# Reading an antibody interface on L-rhamnose mutarotase

The target is a bacterial L-rhamnose mutarotase, an enzyme that interconverts the α and β forms of the sugar rhamnose.

Target sequence: MLRKAFVMSVFPDSHDEYQRRHNPIWPELAEVLKNHGAHHYSIFLDKQRNLLFGYVEVESEARWEAIAQTDVCQRWWKHMGDVMPSNPDNSPISDALDPVFYLD

The site consists mostly of loops, bordered by helices. The binder is an antibody Fv with a heavy chain (HC) and a light chain (LC), each numbered sequentially.

Starting design: VH: QVQLVQSGAEVKKPGSSVKVSCKASGGTSTKYIISWVRQAPGQGLEYLGWIRVHHDYAKYNEKFKGRVTITADKSTSTAYMELSSLRSEDTAVYYCARHPDYNSDDEDEDYYWGQGTMVTVSS VL: DVVMTQSPLSLPVTLGQPASISCRSSQSLLGYNGISYLYWFQQRPGQSPRRLIYKVSNRDSGVPDRFSGSGSGTDFTLKISRVEAEDVGVYYCMQQRKSLATFGQGTKLEIK

Predicted starting complex, target first:
Amino acid sequence: MLRKAFVMSVFPDSHDEYQRRHNPIWPELAEVLKNHGAHHYSIFLDKQRNLLFGYVEVESEARWEAIAQTDVCQRWWKHMGDVMPSNPDNSPISDALDPVFYLD
Amino acid sequence: QVQLVQSGAEVKKPGSSVKVSCKASGGTSTKYIISWVRQAPGQGLEYLGWIRVHHDYAKYNEKFKGRVTITADKSTSTAYMELSSLRSEDTAVYYCARHPDYNSDDEDEDYYWGQGTMVTVSS
Amino acid sequence: DVVMTQSPLSLPVTLGQPASISCRSSQSLLGYNGISYLYWFQQRPGQSPRRLIYKVSNRDSGVPDRFSGSGSGTDFTLKISRVEAEDVGVYYCMQQRKSLATFGQGTKLEIK
């Protein structure tokens, strides 16, 4: 499996709402993620800097990228747009992080 | 219809600051973006940054490196752009523009422009 | 940064003849929703800019049907089927695939 990490932002007044919406995420979204081979998906909040650090293990880059084109993911992104900065297509503003250490 | 009226022309010395206002009238939307664009004499359009008014969240063109501040006052329907540490190359017409917020279902709504504010920086 | 490159930068045209302006982006403007975030603006002499075309090919209200936009990916075109005197001005492409927009250099359309 491939390990992916990324950083996003959340609005300063939206920390609790972001957390509430992910606990739980929509059942449909959880199913799409699993069916596209996403595993061990975690998101961590830095409250002081308003940053979200995501980590996920994926079976395939292509299947991971295909999630973005699903109706469920696009509806989720639009739903999240009032709590976090996003691009005009509603995708989160996100930067990939480089791996620097791993221990089994 | 939305109309955007900007503050009047300004003549400034190098090293000073300018604050341009953009007052909106009309319209019914509460979720919109105010963008700021400038045009130096004889030159093209350059994007300074924007504010998502509903969230009071601004994003800036990195070229300006903290010299630009964009704010909005919902109670007066007025956005502001402040540019500090002025240089002669900041001489330009500064435009505000209003368009729908990214999450809006109004993707095809018109893009409204202010009349422009001439800022001249000279010693 | 998404760099927008227009061609030509100067476009003298005879009245009644067609005109075509090319715009190329350094990155794809295709969003995850299948929409390309490419826009065209017109600036007549002494006026504020005005949006002509949004999302590649959609004309704004009041824009004559002699204006059309096309393209995909990184290559886009604005066409004017028959240039009229009122079309004099500078034309800009703009991307908004990213939250910070960038403009092309502009194309100055003149009647020769």

At the outset, HC Tyr102, LC Tyr37 and LC Arg97 gather around the target's Asn87, Pro88 and Asp89. HC His55 and HC Tyr57 cover target Phe11, while LC Tyr32 lies against target Ala68, Trp77 and Ser91. Every structure and binding outcome here comes from prediction, with no experimental measurement. Each trial mutates the template, meaning the best design so far.

## Trial 1

What happens with HC H55R/N103L and LC Y37N together? The modelled interaction gets weaker. HC Arg55 keeps target Phe11 and trades Asp82 for a salt bridge to Asp13 and a hydrogen bond to Ser14. HC Leu103 loses the hydrogen bond to target Asn90, and LC Asn37 lets go of target Pro88 and Asp89. These losses may outweigh the new bonds, but no single mutation can be blamed.

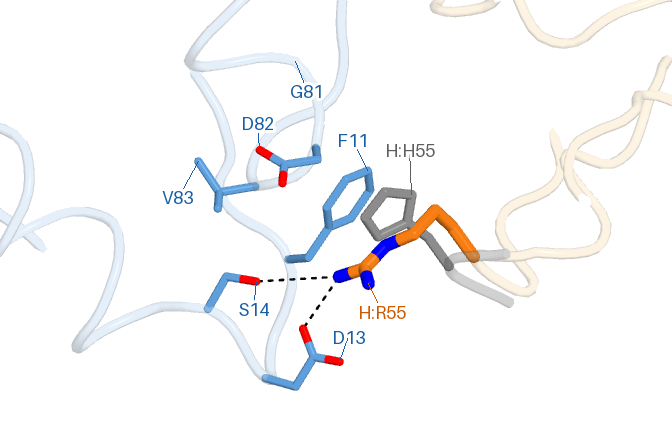
HC H55R, with the old side chain in gray, the new one in orange, and target residues including Phe11, Asp13, Ser14 and Asp82 in blue. Each close-up shows one of several predicted models, with close polar atoms joined by dashes; only those that persist from model to model count as bonds in the text.

## Trial 2

How does HC H55Y fare on its own? It is predicted to be neutral, and the template stays. In CDR-H2, tyrosine still covers target Phe11 and hydrogen-bonds to Asp82. HC Lys31 gains a salt bridge to that aspartate while HC Arg52 loses its bond to target Gly81, so gains and losses may cancel.

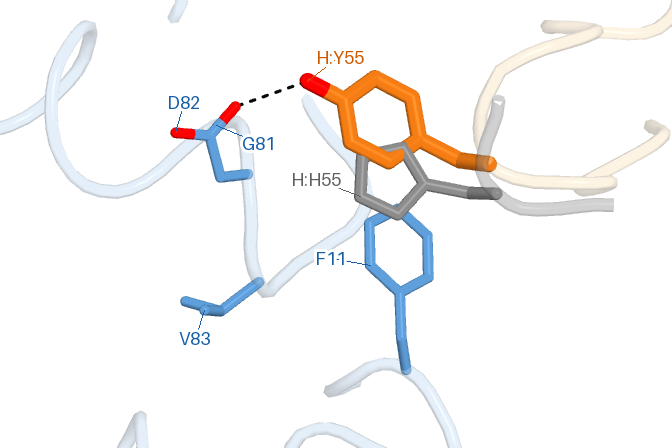
HC H55Y beside target Phe11, Gly81 and Asp82.

## Trial 3

What does LC Y37T/R97E do? The pair is computed to be unfavorable. LC Thr37 only grazes target Pro88, where tyrosine lies against both Pro88 and Asp89. In CDR-L3, glutamate replaces the salt bridge to target Asp89 with a close pair of negative charges. Lost packing and repulsion are both plausible causes.

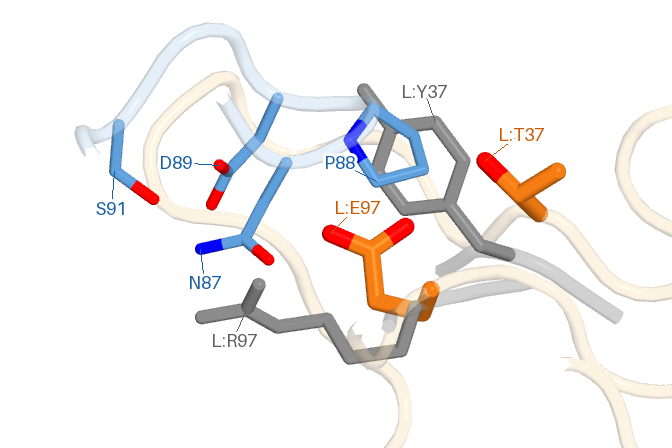
LC Y37T/R97E near target Asn87, Pro88 and Asp89.

## Trial 4

How does HC H55F combine with LC Y37T/R97K? The design is far inferior by the score. The original side chains engage target Phe11, Asp82, Pro88 and Asp89, but the mutant cannot be placed reliably on the target. Its contacts therefore offer no explanation, and lysine's ability to stand in for arginine remains unknown.

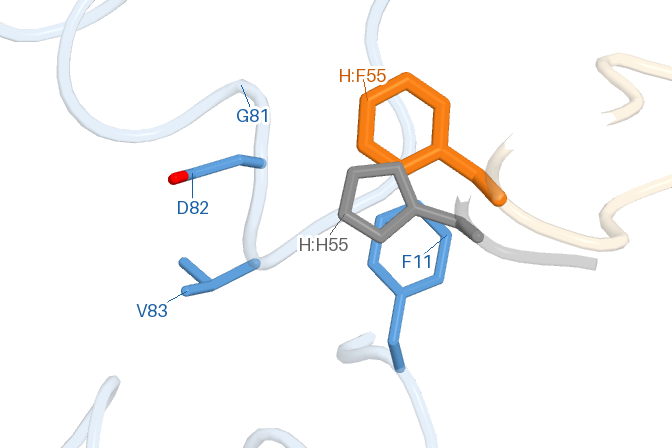
HC H55F with target Phe11, Gly81 and Asp82.

## Trial 5

What follows from LC R97Y/K98S in CDR-L3? The modelled interaction gets much weaker. Uncharged LC Tyr97 cannot keep the salt bridge to target Asp89, while LC position 98 only brushes target Asn87 and Pro88 both before and after. The lost charge pair is the likelier cause, and new contacts from LC Tyr37 and LC Ser99 apparently fail to compensate.

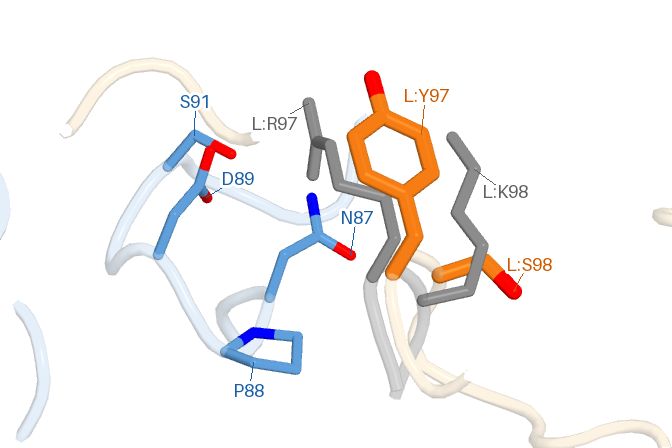
LC R97Y/K98S beside target Asn87, Pro88 and Asp89.

## Trial 6

What does a larger ring, HC Y102W, do in CDR-H3? It is predicted to be beneficial, and this design becomes the template. Tryptophan retains the packing against target Asn87 and Pro88 and adds hydrogen bonding to the backbone of Ser86 and Asn87. With a broad face and an NH donor, the indole seems well suited to this loop.

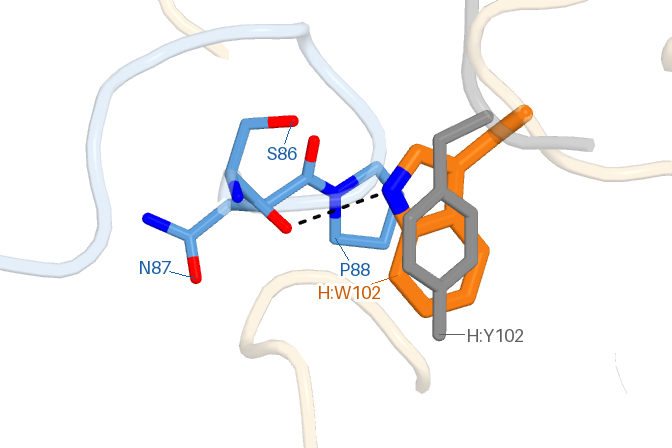
HC Y102W against target Ser86, Asn87 and Pro88.

## Trial 7

Where does HC H55S with LC R97T/K98M lead? The combination is computed to be strongly unfavorable. HC Ser55 still touches target Phe11 but gives up Asp82, LC Thr97 loses the salt bridge to target Asp89, and LC Met98 remains marginal. The broken bridge echoes trial 5, although the three effects cannot be separated.

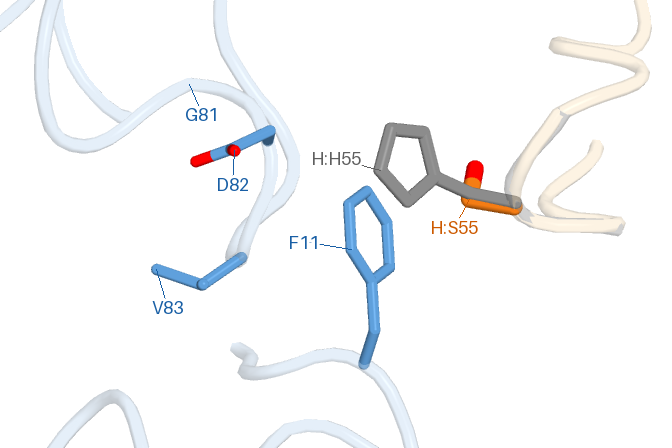
HC H55S near target Phe11, Gly81 and Asp82.

## Trial 8

How does the interface respond to LC Y37D alone? The mutation is predicted to be deleterious. The short aspartate in CDR-L1 hardly reaches target Pro88 and gives up the packing on Asp89. With only one residue changed, this suggests that the tyrosine's coverage of the loop matters.

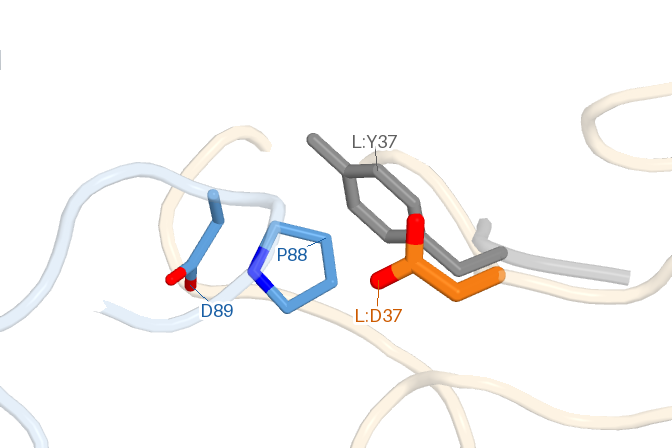
LC Y37D beside target Pro88 and Asp89.

## Trial 9

What comes of HC H99A/D101S in CDR-H3? The design is superior by the score, and both mutations enter the template. Neither position holds a lasting target contact before or after. Elsewhere, HC Trp50 and HC Lys59 settle against target Ile93 and HC Arg52 against target Phe11, while HC Asn103 loses a hydrogen bond to the backbone of target Lys78. The smaller residues may act indirectly, by changing how the loops sit.

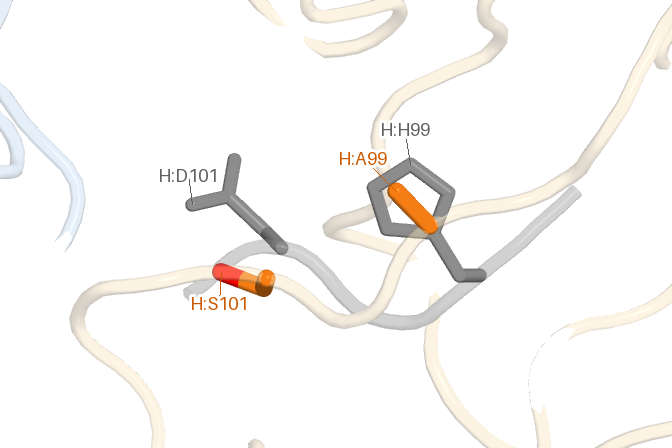
HC H99A/D101S, with no target residue close enough to draw.

## Trial 10

What happens when HC R52L removes a charge from CDR-H2? The modelled interaction gets stronger, and leucine is carried forward. It keeps contact with target Phe11 but forfeits arginine's hydrogen bond to the Gly81 backbone. HC His55 also loses its bond to target Asp82, and HC Asp105 its salt bridge to target Lys78. These losses do not explain the gain; perhaps a compact nonpolar side chain is easier to bury beside phenylalanine.

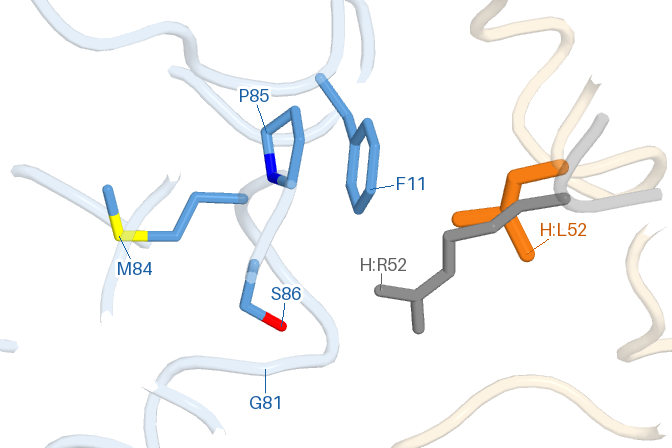
HC R52L among target Phe11, Gly81, Met84 and Pro85.

## Trial 11

Does LC L30V in CDR-L1 make a difference? It is predicted to be neutral and is not kept. Neither leucine nor valine steadily touches the target. A backbone hydrogen bond appears between HC Asn103 and target Lys78, without evident benefit.

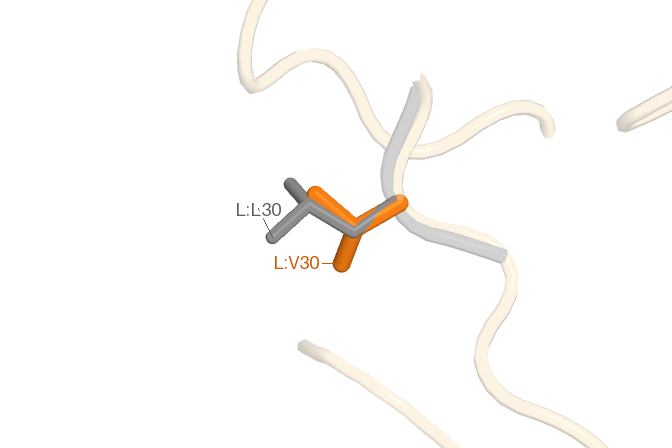
LC L30V, with no target residue within drawing range.

## Trial 12

And what about HC D110S in CDR-H3? The design is about level by the score, so the template stands. Neither side chain has a stable target partner, which may be why the charge is dispensable. The backbone bond from HC Asn103 to target Lys78 appears here too.

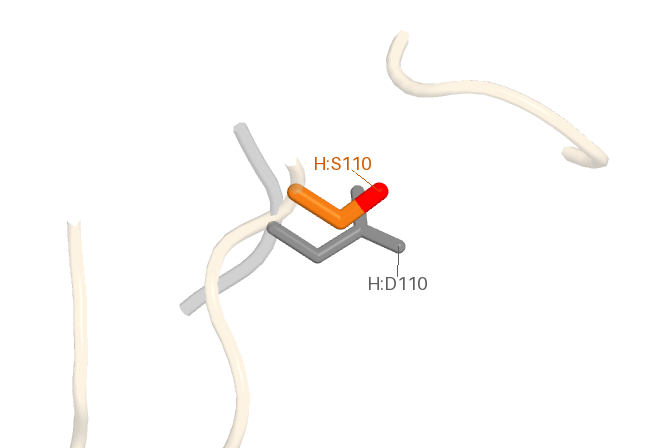
HC D110S, with no target residue near enough to show.

## Trial 13

How does a nonpolar replacement, LC Y37V, perform? It is computed to be unfavorable. Valine only skims target Pro88, losing tyrosine's packing on Pro88 and Asp89 and its hydrogen bond to the Pro88 backbone. LC Tyr32 and LC Asn33 pick up contact with target Asp89, apparently too little to compensate. Since both aspartate and valine fall short, reach and ring surface probably matter here.

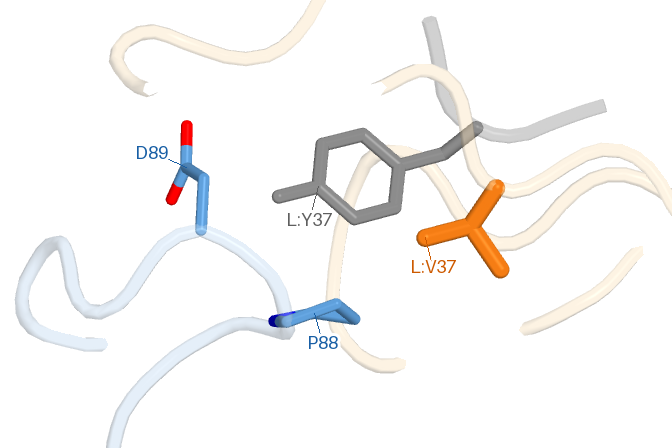
LC Y37V next to target Pro88 and Asp89.

## Trial 14

What is the effect of HC Y57I in CDR-H2? The modelled interaction gets weaker. Tyrosine spans target Phe11 and Pro85, whereas isoleucine meets only Phe11. A flat aromatic ring may fit this patch better than a branched side chain.

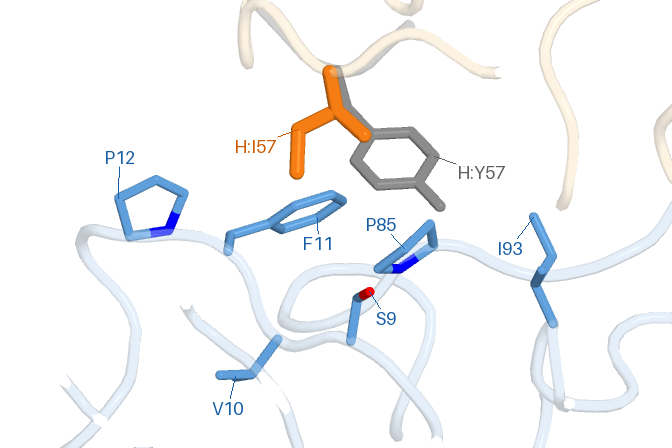
HC Y57I with target Phe11, Pro85 and Ile93.

## Trial 15

What results from HC D56G/Y111L together with LC L30V? The set is predicted to be beneficial, and all three join the template. None of these positions, in CDR-H2, CDR-H3 and CDR-L1 respectively, makes a steady target contact before or after. HC Asn103 gains its backbone bond to target Lys78, but that also occurs in neutral trials, so the contacts leave the gain unexplained. LC L30V alone is neutral, which points to the HC mutations or to the combination.

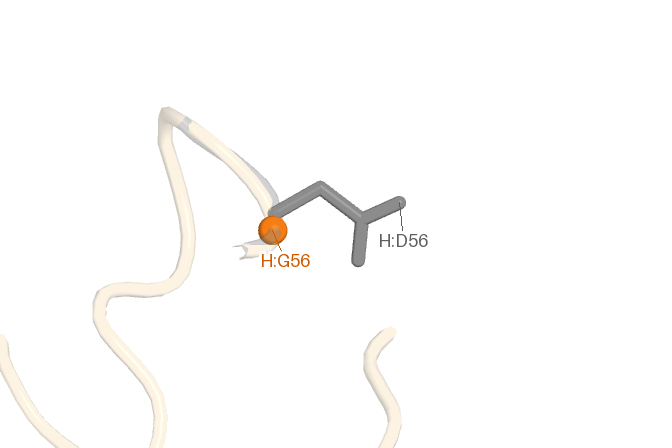
HC D56G, with no target residue close enough to appear.

## Trial 16

How does HC K31N in CDR-H1 turn out? The modelled interaction is essentially unchanged, and the template keeps lysine. That lysine only brushes target Asp82, so there seems little to lose when asparagine makes no lasting contact. HC Asn103 drops its hydrogen bond to target Asn90 at no clear cost.

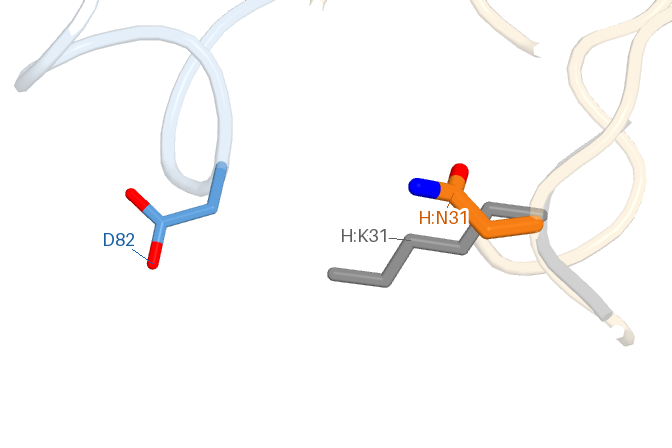
HC K31N near target Asp82.

## Trial 17

What does HC Y57I do on the current template? The design is again inferior by the score. This time isoleucine touches both target Phe11 and Pro85, where tyrosine rests on Pro85, so losing the proline contact cannot explain both trials. Elsewhere, HC Lys59 gains a salt bridge to target Asp95, HC Trp102 loses packing on target Ser86, and HC Asn103 trades bonds to target Lys78 and Asn90 for one to Gly81. The ring may help seat the wider interface.

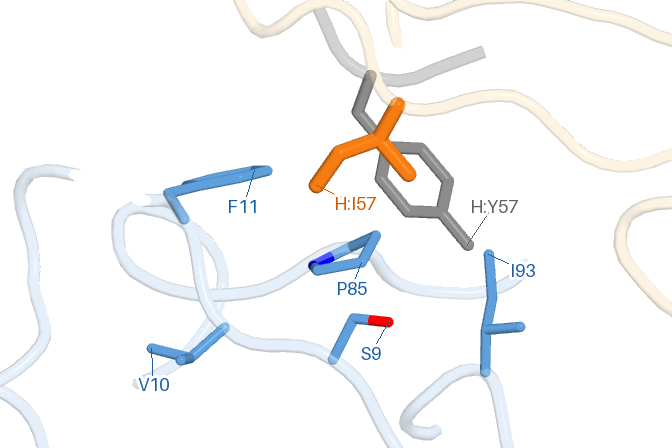
HC Y57I among target Ser9, Phe11, Pro85 and Ile93.

## Trial 18

What if the same position takes a charge, with HC Y57R? The mutation is predicted to be strongly deleterious. Arginine leaves target Pro85 for a hydrogen bond to Ser9 and a salt bridge to Asp95. Other contacts form, but HC Lys59, Trp102 and Asn103 lose contacts with target Ile93, Ser86 and Lys78 respectively. Without the ring, the binder seems to shift into a poorer fit despite its new polar bonds.

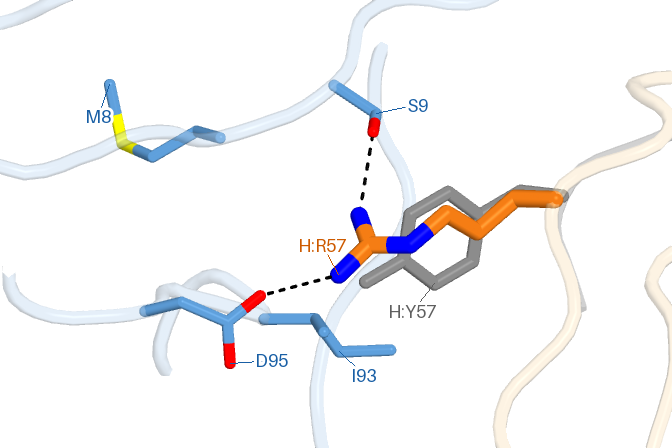
HC Y57R, with the old binder laid onto the new pose, near target Met8, Ser9, Ile93 and Asp95.

## The resulting design

The best design is the template from trial 15, carrying HC R52L/D56G/H99A/D101S/Y102W/Y111L and LC L30V. It is far superior to the start by the score, and its interface is predicted with confidence.

Final design: VH: QVQLVQSGAEVKKPGSSVKVSCKASGGTSTKYIISWVRQAPGQGLEYLGWILVHHGYAKYNEKFKGRVTITADKSTSTAYMELSSLRSEDTAVYYCARAPSWNSDDEDEDLYWGQGTMVTVSS VL: DVVMTQSPLSLPVTLGQPASISCRSSQSLVGYNGISYLYWFQQRPGQSPRRLIYKVSNRDSGVPDRFSGSGSGTDFTLKISRVEAEDVGVYYCMQQRKSLATFGQGTKLEIK

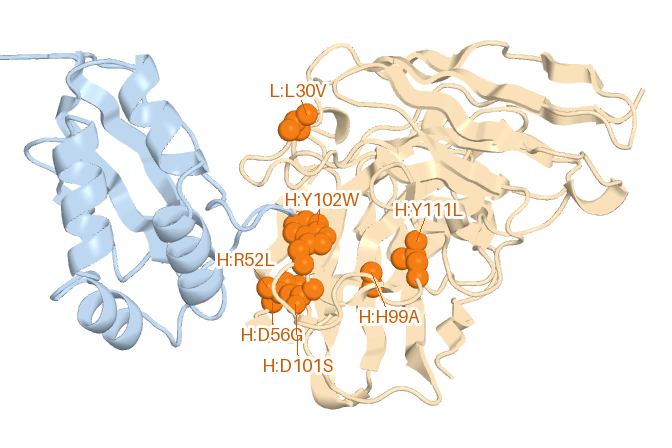
The whole final complex, with the target in pale blue, the binder in pale orange, and side chains that differ from the start as orange spheres.

## What this target wants from a binder

The predictions favor large aromatic side chains around the target loop from Ser86 to Asp89: tryptophan at HC 102 and tyrosine at LC 37. They also appear to favor arginine at LC 97, opposite target Asp89. Every design that replaces it fares worse, though always alongside other mutations.

Around target Phe11 and Pro85, the preferred residues are leucine at HC 52 and tyrosine at HC 57, with histidine or tyrosine at HC 55. In the final model, HC Trp50, HC Lys59 and LC Ser99 cover target Ile93, LC Tyr32 lies against target Ala68, Trp77 and Ser91, and HC Asn103 bonds to target Lys78 and Asn90, but no trial isolates these roles. Smaller residues at HC loop positions that do not touch the target can also help in combination.

The predictions argue against short side chains at LC 37, a negative charge facing target Asp89, and giving up the ring at HC 57. A new salt bridge or hydrogen bond is no guarantee of stronger predicted binding when existing packing is lost along the way.